Side-chain replacements in a minibinder against inorganic pyrophosphatase

The target is inorganic pyrophosphatase: MHYWHDLPTGKNPPEVVDAVIEIPTNERNKYELDKDHGVFRLDRVLHSAVHYPGDYGFLPRTLGDDGDPLDVLVITTIPVFTGCLVECRPIGLFHLIDRGRSDEKVLAVPTGDPFAEDIHGLGDVPQHTLKEIEHFFQVYKDLEGVTTRTRGFEGAEEARAAILQAMELYRKTYGPKKPRKPAKPSKPAAKPAKAAKKR

The starting binder is: QLSEEEAFAQRFYRRFTRRFPGLDLSDPEDFAFFLYRAVAVYLYYFYRKSGRSPDDDPDAAARLFRALRRLAAR

Co-folded model of the target and the binder:
Amino acid sequence: MHYWHDLPTGKNPPEVVDAVIEIPTNERNKYELDKDHGVFRLDRVLHSAVHYPGDYGFLPRTLGDDGDPLDVLVITTIPVFTGCLVECRPIGLFHLIDRGRSDEKVLAVPTGDPFAEDIHGLGDVPQHTLKEIEHFFQVYKDLEGVTTRTRGFEGAEEARAAILQAMELYRKTYGPKKPRKPAKPSKPAAKPAKAAKKR
Amino acid sequence: QLSEEEAFAQRFYRRFTRRFPGLDLSDPEDFAFFLYRAVAVYLYYFYRKSGRSPDDDPDAAARLFRALRRLAAR
């Protein structure tokens, strides 16, 4: 079983999606899915004394232009665990520039959390929470010698569009080709996931 | 009377510039970001919400692009 390829993006994407959590809230260990071996590995310990401001992971069966699945940060106060599947609702889209490259992160809340029941967009989240998320991504690689810049947040409509776009790119890259002629089915033109520099 | 594309472009432009007040749309990199976000929201969300495919109206993308270019040139 492969967390990226064998799990659906959710039961009702892009409104309700499933996030595979790699790095729990308040964690400093940068865990990531080893896409070749199907296990979670410790990529590194963050060099800065900062901790992830939510449960951080990716959306299954999505693909970005960088060859990695679309990232998601799920706003929680009680962390889950590495490999946990969390049903969540997108509420925003965060834009980071990592070494001159655009990097998008969906901001979401868990649907199974009663405290998130009324959170549907950025306006429902305390402004300081958004500032802390932005600040974390602005500084978290500073002691590793990597410069990041933040552009800020778009809302839930923009997040849902990014999810659909990433699902479509995944389908085109890894999905079966449409039958058009009596030719044999083509193998998917899959690219292996790159090690994510954006992480 | 505005087309659907022009109406969307105006609404998106106002929201986008409010959310990213430090961007300079005369700068090519900032314009590319604006255009990319507008087109993605239009094609992957606006059309899906309407129950239509972007393939059903190929001229709509061209109209949208022209409207966005006009707004960014102001």

All structures and effects on binding described here are computed estimates that no experiment has tested.

Step 1 makes the replacement Phe33Asp in the binder's second helix, and it ranks far worse than the starting design. The phenylalanine ring rests against the target's His95 and Arg151, whereas the aspartate variant has no reliable modeled placement. A short, charged side chain probably cannot cover that surface, even with an arginine nearby to pair with.

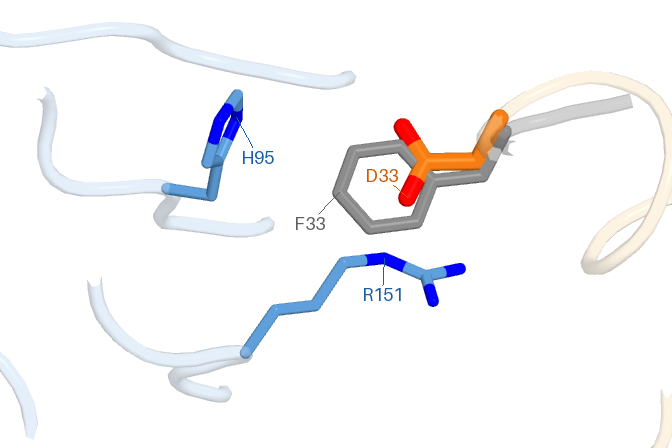
Phe33Asp overlaid on the parent's pose near target His95 and Arg151, with the old side chain gray, the new one orange and target residues blue. In every panel, a dashed line is a polar contact in that particular model; only those that persist from model to model count as bonds in the text.

Step 2 tries Phe33Gln, which also ranks far lower and leaves the binder's position uncertain. Glutamine is longer and neutral, so charge alone is unlikely to explain step 1. Losing the ring's nonpolar surface fits both results.

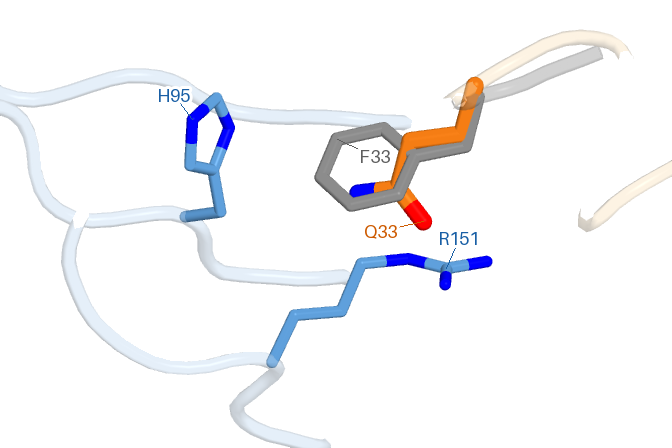
Phe33Gln superimposed on the parent's pose, beside target His95 and Arg151.

In step 3, Glu29Asp together with Arg37Tyr ranks far worse, with no dependable docking arrangement. In the parent sequence, Glu29 forms a salt bridge with target Arg151. Binder Arg37 leans on the target's His95, pairs with its Glu154 and hydrogen-bonds to the backbone of its Glu158. Aspartate shortens the reach and tyrosine removes a positive charge, so either could be responsible.

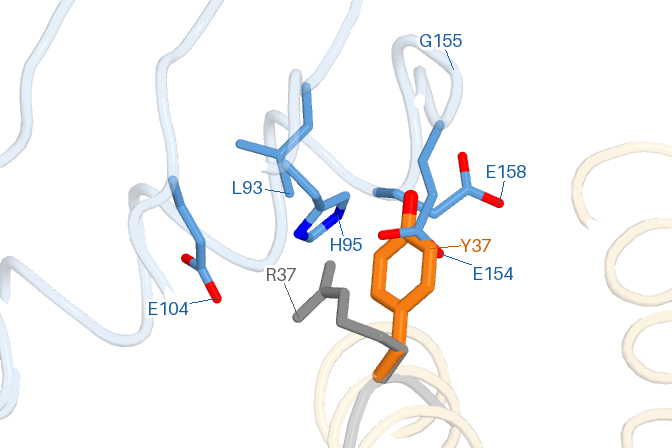
Arg37Tyr overlaid on the parent's pose, among target residues including His95, Glu154 and Glu158.

The replacement in step 4, Tyr44Leu, is predicted to destabilize the complex. Tyrosine in the second helix lies along a target helix, touching Ala161, Leu164, Gln165 and Glu168, while leucine reaches only Ala161 and Leu164. The binder also shifts, gaining contacts at its Ala40 but losing some at its Arg15 and Phe20, so the cost may extend beyond the smaller side chain.

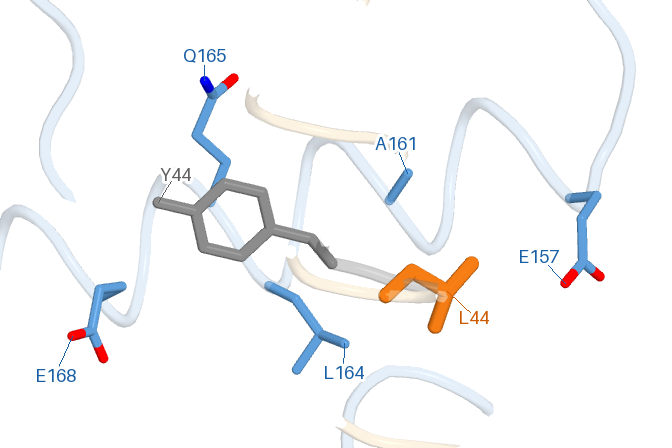
Tyr44Leu with target Ala161, Leu164, Gln165 and Glu168.

Step 5 introduces Tyr36Arg, which ranks better and becomes the parent sequence. This second-helix tyrosine hydrogen-bonds to target Glu104 and Gln165. Arginine instead makes a salt bridge with Glu104 and a hydrogen bond to target Ser102. Matching the acidic residue with a positive charge plausibly outweighs the packing lost at binder positions 41 and 44.

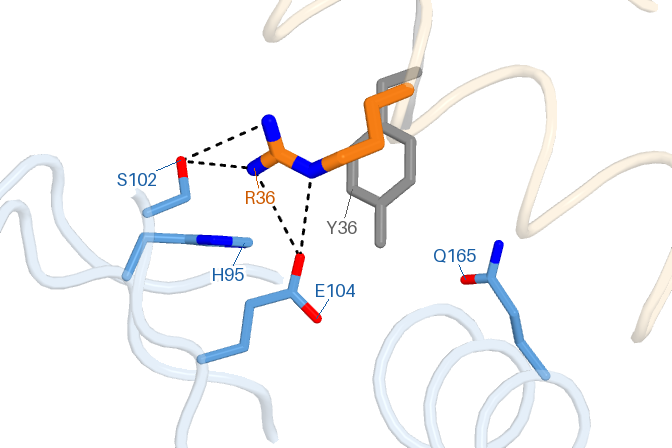
Tyr36Arg near target Ser102, Glu104 and Gln165.

With Val41Met in step 6, the design ranks higher again, and the replacement is kept. Valine touches target Glu158 and Ala161 but methionine only Glu158, so the local contacts do not explain the gain. It may come from adjustments nearby, as binder Arg36 gives up target Ser102 and pairs with target Asp65, and binder Tyr44 engages target Arg160.

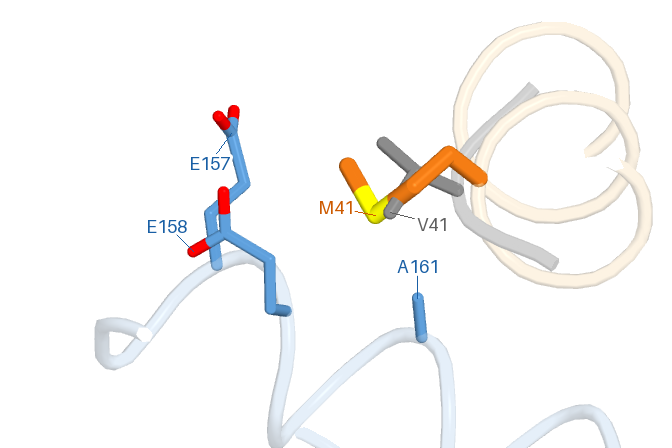
Val41Met beside target Glu157, Glu158 and Ala161.

Step 7 combines Phe33Gln with Tyr45Ile and ranks far below the parent sequence. No trustworthy pose emerges. Isoleucine cannot reproduce the tyrosine's hydrogen bond to target Glu157, but Phe33Gln was very damaging alone, so this says little about position 45.

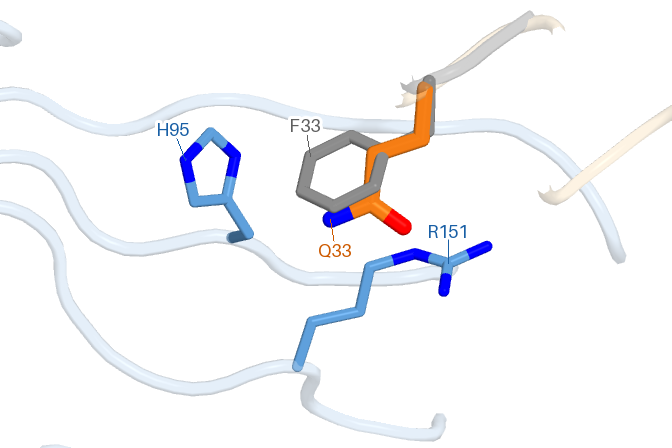
Phe33Gln placed on the parent's pose, with target His95 and Arg151.

Arg37Val and Pro54Glu, paired in step 8, rank far worse and also leave the placement unresolved. Binder Arg37 by now forms salt bridges with target Glu104 and Glu154, which valine cannot do, while Pro54 sits in a binder loop with no lasting target contact. The arginine is the likelier culprit, although a change in the loop could contribute.

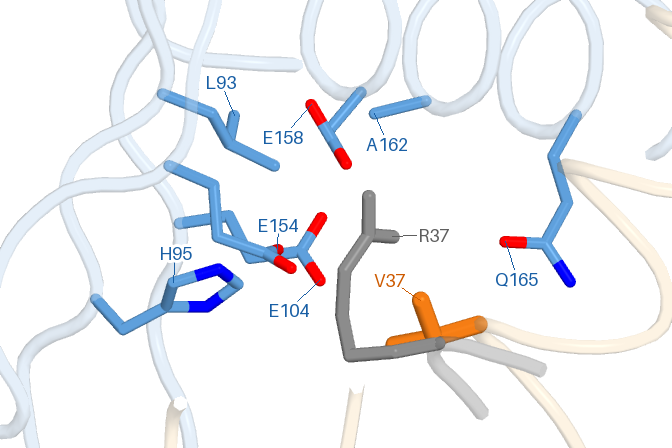
Arg37Val among target residues including His95, Glu104, Glu154 and Glu158.

Step 9, Leu35Glu, leaves the ranking about unchanged and is not kept. Although this position is in the second helix, neither side chain holds a contact with the target. Elsewhere, binder Arg48 gains a hydrogen bond to the backbone of target Pro13, and binder Glu29 loses its salt bridge to target Arg151.

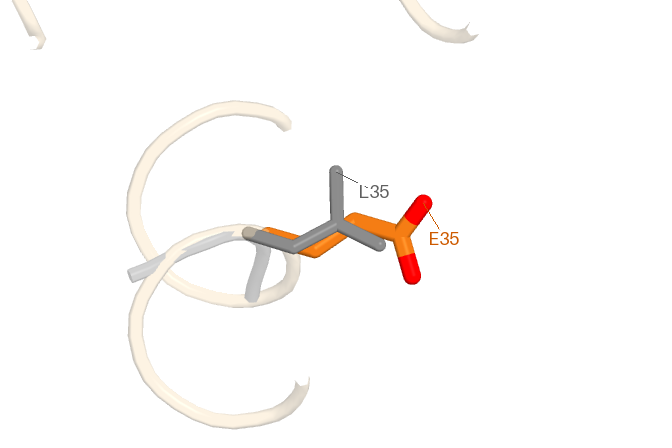
Leu35Glu, with no target residue close enough to draw.

Phe33Met in step 10 ranks about level with the parent sequence, which retains phenylalanine. Methionine keeps the packing on target His95 but not on Arg151, and the binder's Phe20 and Leu23 pick up contacts with those residues, respectively. This suggests that a sizable nonpolar side chain can serve here without being aromatic.

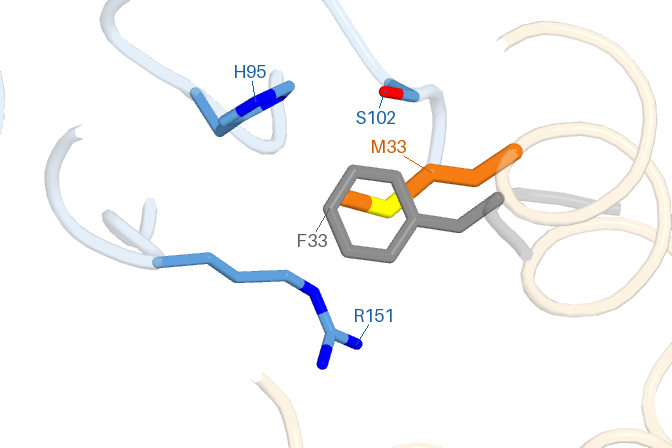
Phe33Met with target His95, Ser102 and Arg151.

For step 11 the replacement is Phe33Asn, and the design ranks far lower. With the ring gone from target His95 and Arg151, the modeled binder has no well-defined position. Like aspartate and glutamine, asparagine seems too polar for this patch.

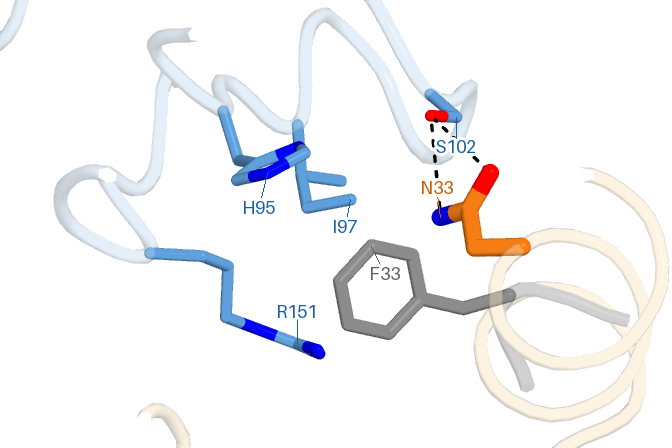
Phe33Asn near target His95, Ile97, Ser102 and Arg151.

Step 12 brings in Tyr44Leu and Tyr47His, a pair predicted to stabilize the complex, and both enter the parent sequence. Leucine loses the tyrosine's hydrogen bond to target Arg160 but still lies against the target's Glu157, Arg160, Ala161 and Leu164. Histidine reaches Leu164, where Tyr47 had no persistent target contact. Binder Met41 and Leu43 also settle against target Ala161 and Gln165, suggesting a snugger fit between the helices. Tyr44Leu alone ranked worse in step 4, but positions 36 and 41 have changed since, so neither replacement can take sole credit.

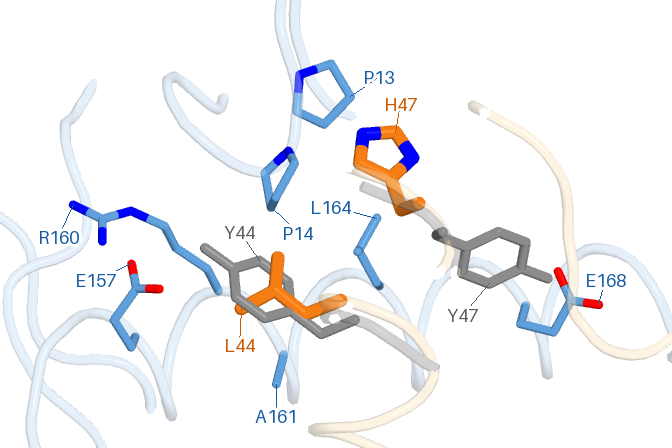
Tyr44Leu and Tyr47His with target residues including Glu157, Arg160, Ala161 and Leu164.

In step 13, Phe33His ranks worse than the parent sequence. Histidine touches target His95 and Arg151 just as phenylalanine does, so the contacts do not account for the drop. Its smaller, more polar ring may be a poorer cover for that surface.

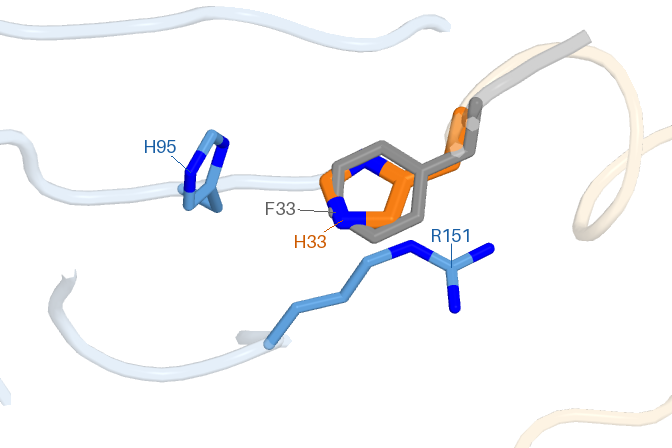
Phe33His against target His95 and Arg151.

Step 14 tests Arg70Glu, which makes no real difference to the ranking and is dropped. Neither residue, on the binder's third helix, engages the target consistently, which probably explains why reversing the charge matters so little.

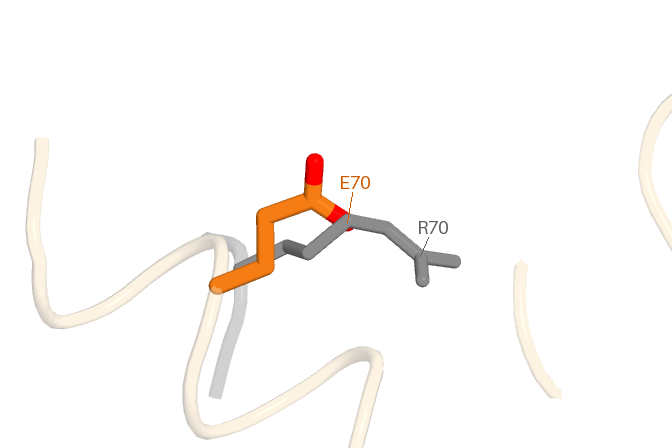
Arg70Glu, with no target residue near enough to show.

Gly22Glu and Pro58Thr in step 15 rank much the same as the parent sequence, so neither is adopted. Position 22, in a loop, and position 58, in the third helix, lack stable target contacts before and after. A new hydrogen bond from binder Arg19 to the backbone of target Arg151 brings no evident benefit.

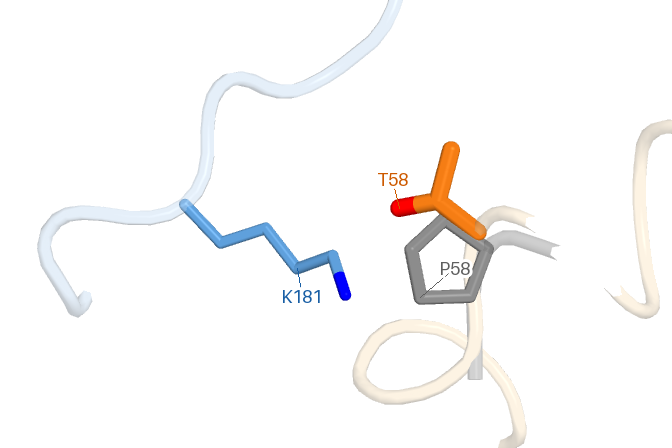
Pro58Thr with target Lys181.

Step 16 makes the single replacement Arg37Trp and ranks far worse. Tryptophan fits against target Leu93, His95 and Glu158 and hydrogen-bonds to His95, but the arginine's salt bridges to target Glu104 and Glu154 disappear, as does its bond to the Glu158 backbone. Extra packing apparently cannot substitute for a positive charge among these acidic residues.

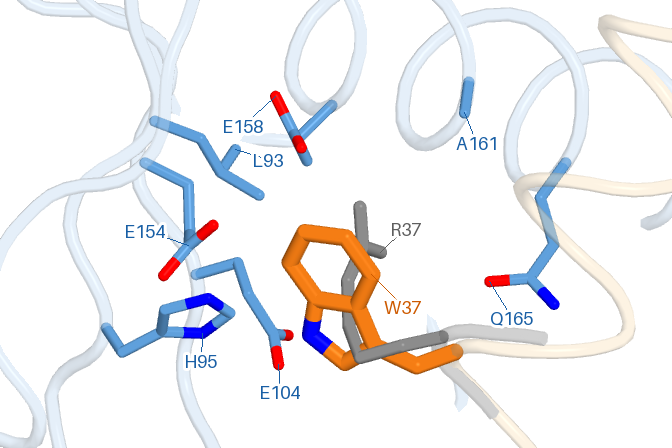
Arg37Trp surrounded by target residues including Leu93, His95, Glu104, Glu154 and Glu158.

In step 17, Arg37Tyr with Leu43Lys ranks far lower, and the binder finds no convincing placement. Tyrosine removes the same charge, while lysine replaces a leucine resting on target Gln165. The effects cannot be separated, but the result agrees with every other loss of Arg37.

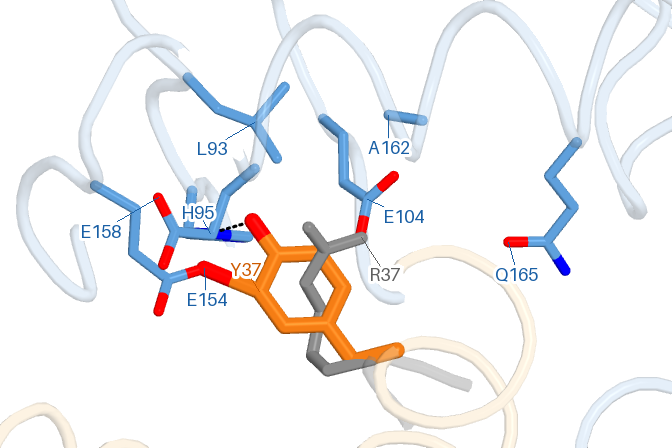
Arg37Tyr near target residues including His95, Glu104, Glu154 and Glu158.

Leu44Phe, in step 18, is predicted to destabilize the complex. The ring keeps leucine's contacts with target Glu157, Ala161 and Leu164 but loses Arg160. Binder Tyr45 gains contact with Glu157, while binder Ala40 leaves Ala161 and binder Arg37 loses its bond to the backbone of target Glu158. In this background, the bulkier residue may disturb how the helices meet.

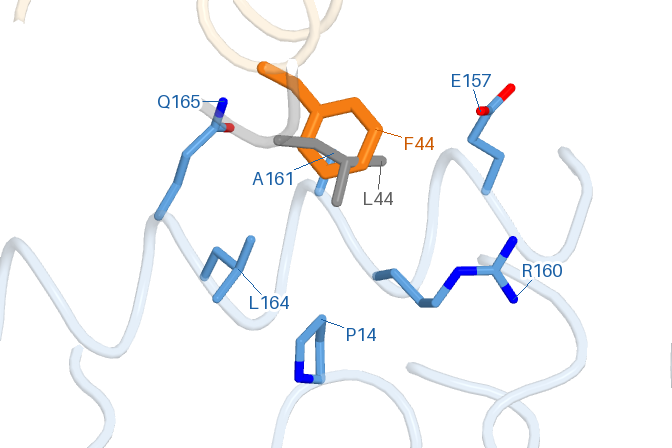
Leu44Phe with target residues including Glu157, Arg160, Ala161 and Leu164.

The best design overall comes from step 12. It carries Tyr36Arg, Val41Met, Tyr44Leu and Tyr47His, ranks far better than the start, and has a confidently predicted interface.

Its sequence is: QLSEEEAFAQRFYRRFTRRFPGLDLSDPEDFAFFLRRAVAMYLLYFHRKSGRSPDDDPDAAARLFRALRRLAAR

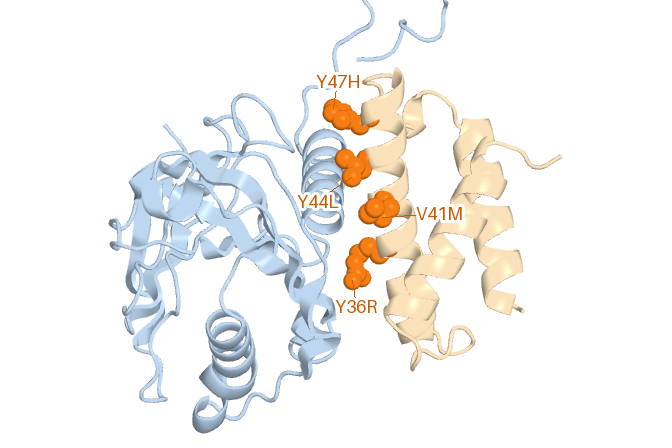
The final complex, with the target pale blue, the binder pale orange and side chains that differ from the start as orange spheres.

Against this target, the predictions favor an interface carried mainly by the binder's second helix. Position 37 needs arginine for the target's Glu104 and Glu154, and arginine at 36 is preferred to tyrosine beside Glu104. Position 33 needs a large nonpolar side chain over target His95, either phenylalanine or methionine. Binder Ala40, Met41, Leu43, Leu44 and His47 supply a mostly nonpolar face for the target helix around Ala161, Leu164 and Gln165, with the best choice at 44 apparently depending on its neighbors. Around this core, binder Glu29 and Asp30 pair with target Arg151, and binder Arg48 with target Glu15 and Glu157, though their separate value is untested.

The predictions argue against polar residues at 33, removing the charge at 37, and phenylalanine at 44 in the final background. The replacements tried away from the interface, at 22, 35, 58 and 70, offer no predicted gain.